Reading an antibody interface with a sulfur carrier protein

A glutamate projects from a short helix on the target, a negative charge among isoleucines. The target is the molybdopterin synthase sulfur carrier subunit from Bacteroidota, and the binder is an antibody Fv with a heavy chain (HC) and a light chain (LC). Every structure and binding outcome here is a computer prediction, not a measurement.

Target sequence: MKLTIALFGITREIVGSPQLELTVPAGQSVQELLAELHQSFPALGQLRSLAVAVNNEYAQPGTQLQERDEIALIPPVSGG

Starting design: VH: EVQLVESGGGLVQPGGSLRLSCAASGLTLSNYPMRWVRQAPGKGLEWVSLIISDTFTRYADSVKGRFIISRHNSKNILYLQMNSLRAEDTAVYFCARSDIDLLLDVWGQGTAVTVSA VL: DIQLTQSPSFLSASVGDRVTITCRASQGIDSFLAWYQQKPGRAPKLLIYAASNLQSGVPSRFSGSGSGTVFTLTISSLQPEDFATYYCQQVWSPPITFGQGTKLEIK

Backbone model:
Amino acid sequence: MKLTIALFGITREIVGSPQLELTVPAGQSVQELLAELHQSFPALGQLRSLAVAVNNEYAQPGTQLQERDEIALIPPVSGG
Amino acid sequence: EVQLVESGGGLVQPGGSLRLSCAASGLTLSNYPMRWVRQAPGKGLEWVSLIISDTFTRYADSVKGRFIISRHNSKNILYLQMNSLRAEDTAVYFCARSDIDLLLDVWGQGTAVTVSA
Amino acid sequence: DIQLTQSPSFLSASVGDRVTITCRASQGIDSFLAWYQQKPGRAPKLLIYAASNLQSGVPSRFSGSGSGTVFTLTISSLQPEDFATYYCQQVWSPPITFGQGTKLEIK
Repeated sequence: MKLTIALFGITREIVGSPQLELTVPAGQSVQELLAELHQSFPALGQLRSLAVAVNNEYAQPGTQLQERDEIALIPPVSGG
Repeated sequence: EVQLVESGGGLVQPGGSLRLSCAASGLTLSNYPMRWVRQAPGKGLEWVSLIISDTFTRYADSVKGRFIISRHNSKNILYLQMNSLRAEDTAVYFCARSDIDLLLDVWGQGTAVTVSA
Repeated sequence: DIQLTQSPSFLSASVGDRVTITCRASQGIDSFLAWYQQKPGRAPKLLIYAASNLQSGVPSRFSGSGSGTVFTLTISSLQPEDFATYYCQQVWSPPITFGQGTKLEIK
């Protein structure tokens, strides 16, 4: 399954591109995607507020991803 | 209160070296991306360097190979080692906290570096 | 790299005036633009992020607008403490870059 991940802000400096394409197992969860991203780009693990949006909504760790999903790395909503 | 305080600026001859320090209080430096930004006399702002982790640093093309950003986590101090200094490096140097959206929301007051024969 | 060009470079105005500063980007940056205020001998202070959102503690006389390549900072009624240099910054694509600045002086 091919995923396209939109990158913004500091994540573009870490990855070196405005987007990232990955081939992952079918049905991969958001949590599993983040683990793979942190392995490939350890500097992402240094960010305290990095979250995943799927189709313009914050995703739960267990959310299963589909090839047509619009995926982005974004800061979470501030809780104060 | 969050505070950044730079030190180590001064007068140095071309080809010389200088190490700037940025002491942080009210924040833990290793939790945030940190940057150096400089401002030549009467000029605008220029990004110099970024540190996200001990193994991820970035530099403006004008300083690559001459400047080294680093930090001491237990002392909560950010450094900029400046080598092979040139007249065009003359500036006030600021350290700043960067957020994930690249906004610079906390700045120090700056330390002046003058490179002159 | 994305170049930002501010206009005007210098602006002379009186207390109470409405002033507008323009920032033009060399390519589209959506709304990923910030504005900073810098007083002499001081560090820059973040005023506006995402083109139009006021940072906490910034007076409501400051406003920002624009998207794509053209952005404006407006001060609706100039106060004595607003005489400063203003910088735009793009946060769309690294490396981060700043406009050359607009110095706002007392007429």

Residues are numbered sequentially along each chain, without an antibody numbering scheme. That glutamate is target Glu13, which starts in a salt bridge with HC Arg35. Nearby, target Ile10 is surrounded by HC Pro33, Ile52, Ile100 and Leu102, while LC Phe32 meets target Phe8 and LC Trp92 meets target Arg12. Each candidate is made from the best design so far, the baseline, and compared with it.

We begin with HC Phe56Ile and HC Ile100Val together, and predicted affinity worsens. In CDR-H2, Phe56 lies against target Glu13, Ile14 and Ala43. In CDR-H3, Ile100 makes a backbone hydrogen bond with target Ile10 and touches Ile10, Leu47, Leu50 and Pro75 on the target. The candidate has no reliable docked structure, so we cannot inspect its contacts or tell which mutation is responsible. Neither is kept.

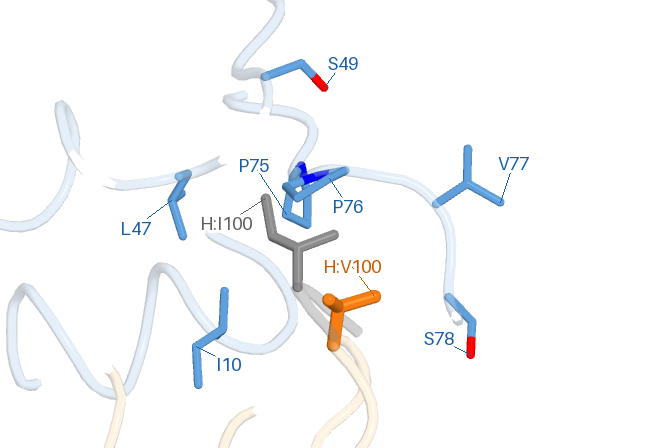
HC Ile100Val near target Ile10, Leu47 and Pro75, with the old side chain gray, the new one orange and target residues blue. Throughout, dashed lines are the polar contacts of just the one model drawn; the text goes by what most predictions agree on, which may be fewer bonds.

The short version for HC Arg35Ile: likely worse binding. This CDR-H1 arginine supplies the positive partner for target Glu13, and isoleucine has neither its reach nor its charge. The complex can no longer be modelled with confidence, plausibly because the glutamate would face the binder uncompensated. Arginine stays.

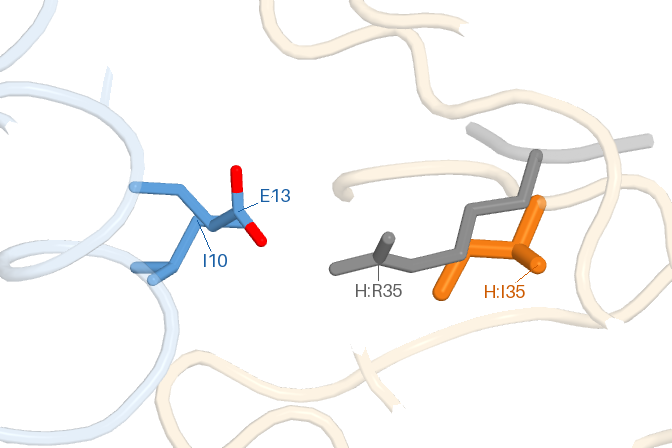
HC Arg35Ile with target Ile10 and Glu13.

On this prediction, HC Asn31Asp with HC Ile100Leu would make binding stronger. In CDR-H1, Asn31 grazes target Gln46 and Arg48, while Asp31 grazes only Arg48, whose positive charge may suit it. Leu100 keeps the backbone bond to target Ile10 and most of the packing, trading target Leu50 for Pro76. Either change could supply the gain, and both enter the baseline.

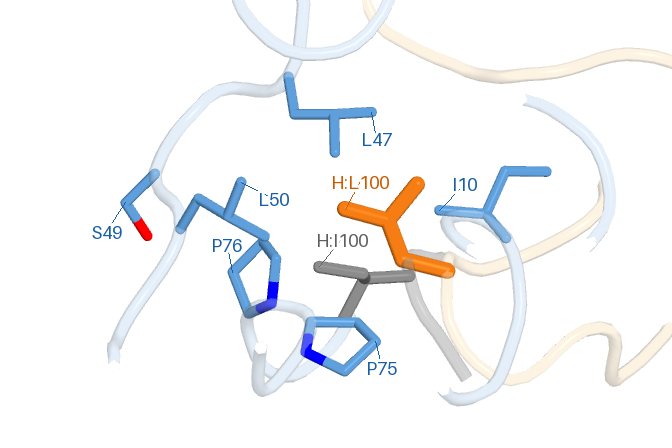
HC Ile100Leu among target Ile10, Leu47, Leu50, Pro75 and Pro76.

In silico, HC Asp101Glu with LC Trp92Phe should leave affinity about the same. Asp101, in CDR-H3, brushes target Gly9 and Pro75, and Glu101 brushes only Gly9. In CDR-L3, Phe92 retains both the packing and the hydrogen bond that tryptophan makes with target Arg12, and adds target Pro18. That bond uses the binder's backbone, so it can survive a change of ring. Elsewhere HC Leu102 gains target Glu13 and LC Pro94 gains target Gly16, while HC Leu100 loses target Leu47. The baseline is unchanged.

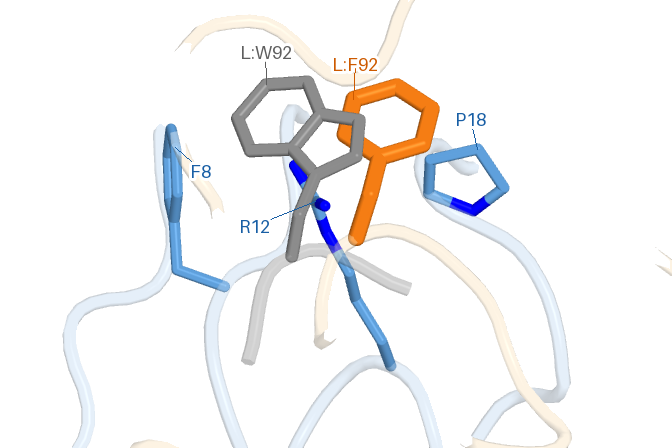
LC Trp92Phe with target Phe8, Arg12 and Pro18.

In simulations of the complex, the variant with HC Leu102Lys and LC Pro94Tyr binds far less favorably than the baseline. Leu102, in CDR-H3, covers target Gly9 and Ile10, and Pro94, in CDR-L3, rests against target Arg12 and Glu13. One mutation puts a charge on a nonpolar patch, and the other replaces a small rigid ring with a large aromatic. No dependable binding arrangement emerges, and both are dropped without our knowing their separate costs.

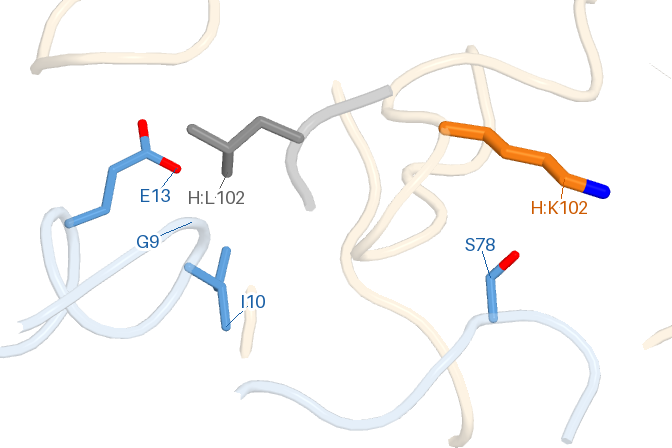
HC Leu102Lys laid onto the earlier design's pose, near target Gly9, Ile10, Glu13 and Ser78.

Next is LC Pro94Arg alone, and the computed verdict is a large loss. An arginine might seem a good partner for target Glu13, but proline here also touches target Arg12, a like charge. The model cannot settle on a complex. Since tyrosine also appears in a failed candidate, a reasonable inference is that the position needs proline's compactness or its restraint on the loop. Proline stays.

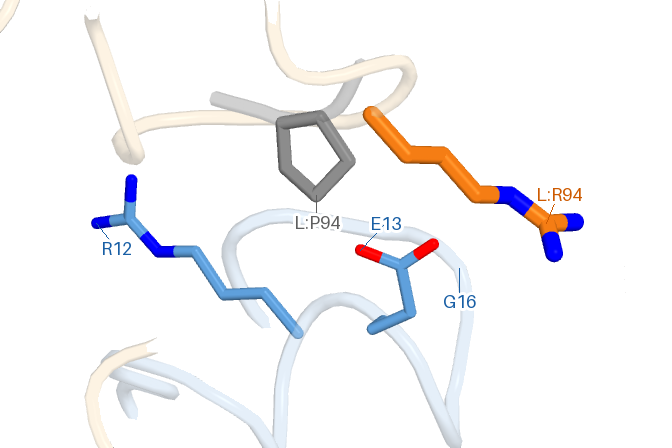
LC Pro94Arg with target Arg12, Glu13 and Gly16.

With HC Leu102Ile, predicted affinity worsens. Isoleucine matches leucine in size and hydrophobicity but branches closer to the backbone. The fit against target Gly9 and Ile10 may depend on that difference in shape, though the docking is too uncertain to show it. The mutation is discarded.

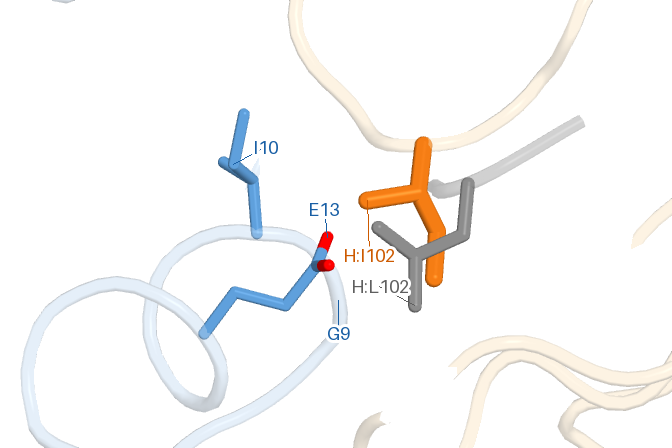
HC Leu102Ile with target Gly9, Ile10 and Glu13.

For HC Leu102Phe, the short version is that much worse binding is likely. The side chain is still nonpolar, but it is now a broad, flat ring, and no trustworthy complex results. Target Gly9 has no side chain, so leucine probably sits close to the target backbone with little room to spare. Leucine remains.

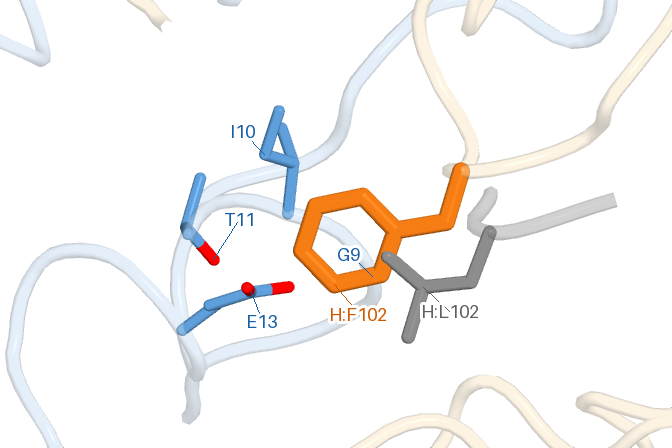
HC Leu102Phe with target Gly9, Ile10, Thr11 and Glu13.

HC Pro33Asp would, on this prediction, weaken binding. This CDR-H1 proline is part of the nonpolar wall around target Ile10. Aspartate would press a charge against that isoleucine and also loosen the loop. Either could explain why the placement becomes uncertain, and the baseline stands.

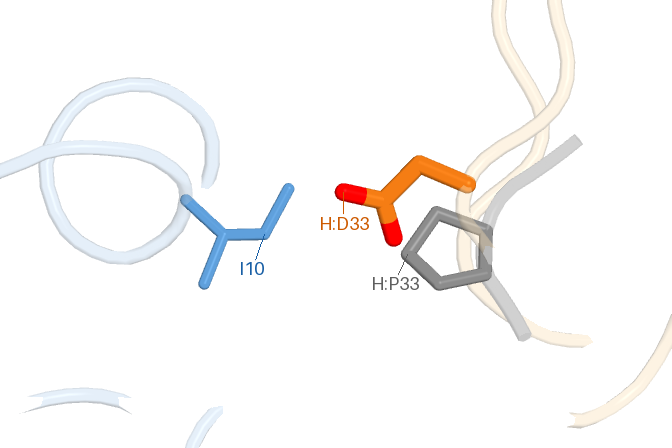
HC Pro33Asp beside target Ile10.

In silico, LC Val91Ala should raise affinity for the target. Neither valine nor alanine at this CDR-L3 position touches the target consistently, so contacts do not explain the gain. A smaller side chain might let neighboring loops settle differently, but that is conjecture. Ala91 joins the baseline.

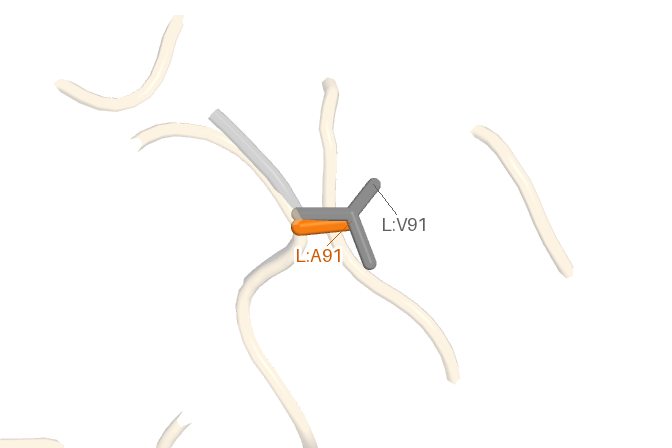
LC Val91Ala, with no target residue close enough to be drawn.

The variant with HC Ile52Phe and HC Leu102Phe binds far less favorably than the baseline in simulation. Ile52, in CDR-H2, nestles against target Ile10 and Ile14, while Leu102 covers target Gly9 and Ile10. Two rings may crowd this helix, and the candidate has no well-defined bound structure. However, Phe102 alone already brings a large predicted loss, so we learn little about Phe52. Neither is kept.

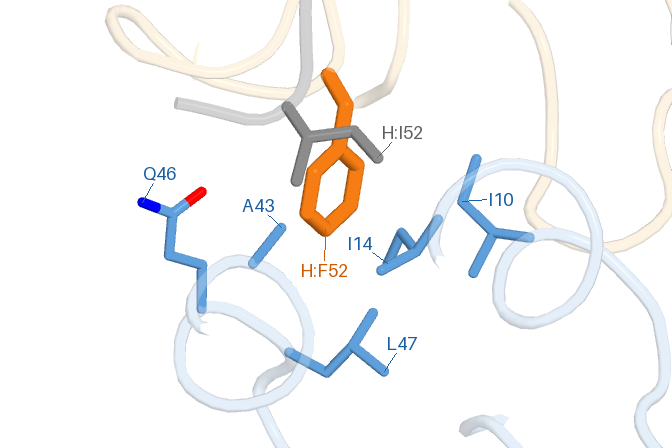
HC Ile52Phe with target Ile10, Ile14, Ala43, Gln46 and Leu47.

Now take HC Leu100Glu with HC Asp101Asn. The computed verdict is a gain. Leu100 touches target Ile10, Pro75 and Pro76, whereas Glu100 touches Ile10, Leu47 and Pro75 and hydrogen bonds to the backbone of target Arg48. The backbone bond to target Ile10 persists. Where Asp101 hardly reaches the target, Asn101 packs against target Pro75 and hydrogen bonds to Ser78 and the Pro76 backbone. HC Ile52 also picks up target Gln46. Exposed loop backbone offers polar partners, which may explain the improvement, though the credit cannot be divided. Both mutations carry forward.

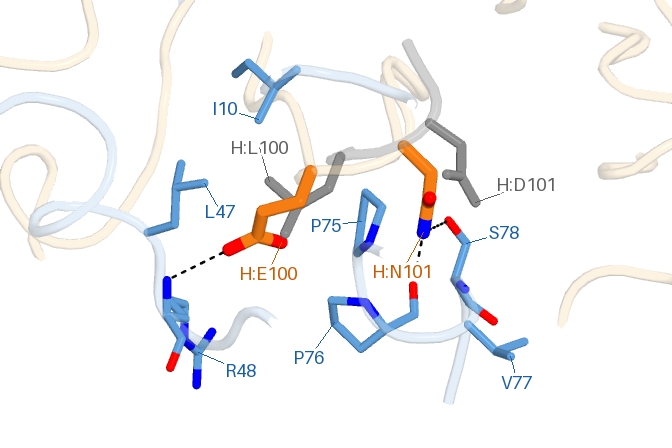
HC Leu100Glu and HC Asp101Asn with target Ile10, Leu47, Arg48, Pro75, Pro76 and Ser78.

With HC Glu100Gly, predicted affinity improves. The side chain's packing and its bond to target Arg48 vanish, but Gly100 makes backbone-to-backbone hydrogen bonds with both target Ile10 and Pro76. HC Asp99 now lies against target Val77 and Ser78 and bonds to the Ser78 backbone. In exchange, HC Ile52 loses target Gln46, HC Asn101 loses its bond to target Pro76, and LC Tyr49 loses one to the target Ser78 backbone. Glycine's small size and flexibility seem to let CDR-H3 seat its main chain more closely, which may be worth more than any side chain tried here. This becomes the baseline.

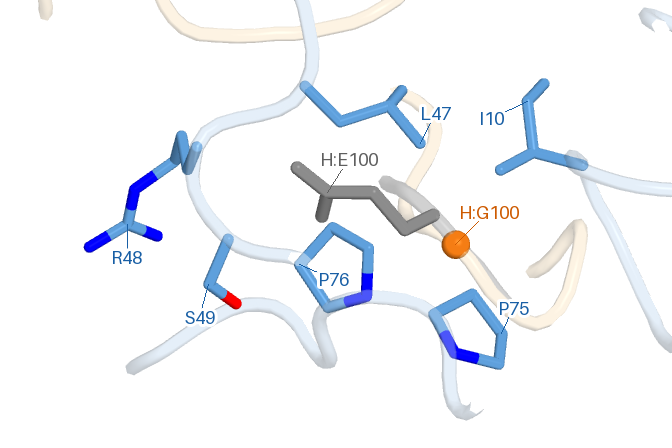
HC Glu100Gly with target Ile10, Leu47, Arg48, Pro75 and Pro76.

The short version for HC Ile52Val: likely little change in binding. Valine, one carbon shorter, keeps the contact with target Ile10 and gives up target Ile14. That second contact appears dispensable, perhaps because HC Phe56 also covers target Ile14. With nothing gained, isoleucine stays.

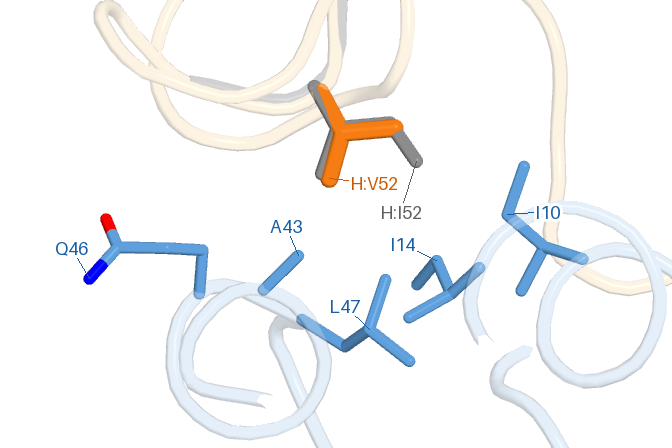
HC Ile52Val with target Ile10, Ile14, Ala43, Gln46 and Leu47.

On this prediction, HC Leu102Asp would make binding weaker. Aspartate still touches target Gly9, but it loses target Ile10 and puts a negative charge near target Glu13. HC Asp99 also loses its bond to the target Ser78 backbone, while HC Phe56 gains contact with target Glu13. Repulsion and lost packing probably both contribute. Taken with the other mutations here, this suggests that the position needs leucine's shape as well as its nonpolar character, and leucine is retained.

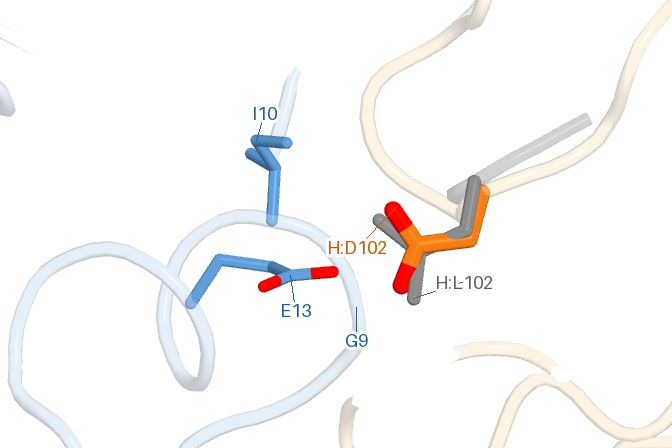
HC Leu102Asp with target Gly9, Ile10 and Glu13.

In silico, HC Phe56Trp should not appreciably alter affinity. Phenylalanine rests on target Ile14 and Ala43 in this baseline, and tryptophan keeps both while extending to target Glu13. There seems to be room for a larger ring, but extra contact does not automatically pay. Phe56 stays.

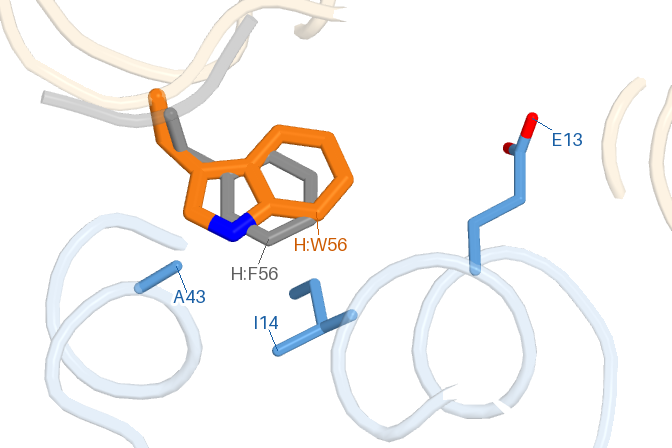
HC Phe56Trp with target Glu13, Ile14 and Ala43.

In simulations, the HC Arg35Ala variant binds far less favorably than the baseline. Alanine cannot form the salt bridge to target Glu13, and the model finds no convincing complex. Since both a bulky and a small nonpolar replacement lose ground, the missing charge pair is the likeliest cause. Arginine is kept.

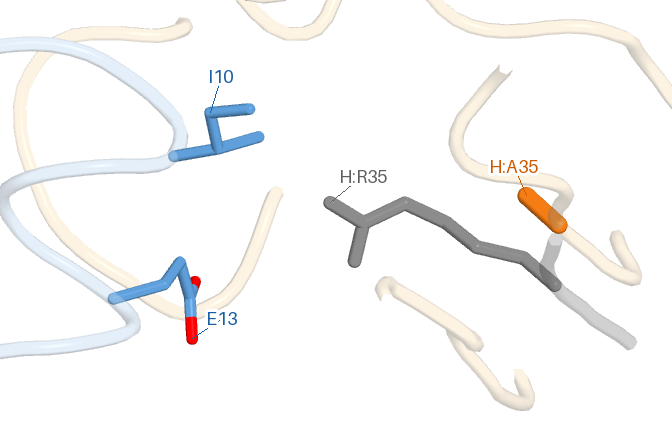
HC Arg35Ala with target Ile10 and Glu13.

The best design overall is the one produced by HC Glu100Gly. Relative to the start it carries HC Asn31Asp, HC Ile100Gly, HC Asp101Asn and LC Val91Ala. Its predicted binding is far better, and its interface is modelled with confidence.

Final design: VH: EVQLVESGGGLVQPGGSLRLSCAASGLTLSDYPMRWVRQAPGKGLEWVSLIISDTFTRYADSVKGRFIISRHNSKNILYLQMNSLRAEDTAVYFCARSDGNLLLDVWGQGTAVTVSA VL: DIQLTQSPSFLSASVGDRVTITCRASQGIDSFLAWYQQKPGRAPKLLIYAASNLQSGVPSRFSGSGSGTVFTLTISSLQPEDFATYYCQQAWSPPITFGQGTKLEIK

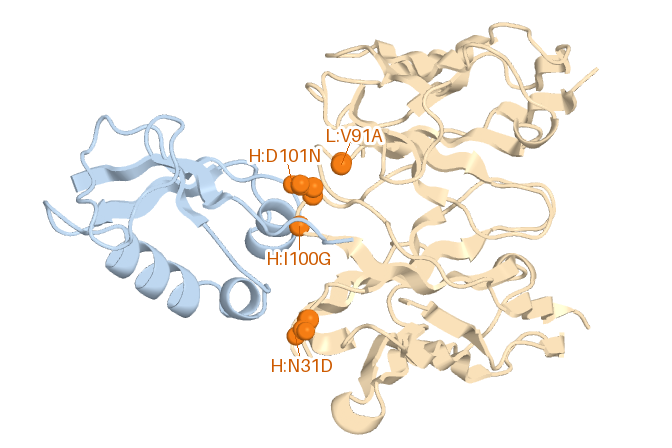
The whole final complex, with the target pale blue, the binder pale orange and side chains that differ from the start as orange spheres.

For this target, the predictions favor a positive partner for Glu13, supplied by HC Arg35, and a snug nonpolar wall around Ile10, built from HC Pro33, Leu50, Ile52 and Leu102. They favor glycine at HC 100, whose backbone bonds to target Ile10 and Pro76. Polar residues line the edges of the final model, with HC Asp99 and Asp105 at target Ser78, and HC Asp31 and Tyr32 at target Arg48, though none of these is tested alone. On the light chain, the predictions favor proline at 94 and alanine at 91, with the aromatics at 32 and 92 covering target Phe8 and Arg12.

There is some latitude: valine serves at HC 52, tryptophan at HC 56 and, in a paired test, phenylalanine at LC 92. The changes to avoid, on these predictions, are removing the charge at HC 35, placing an acid at HC 33 or 102, altering leucine's shape at HC 102, and putting a large side chain at LC 94.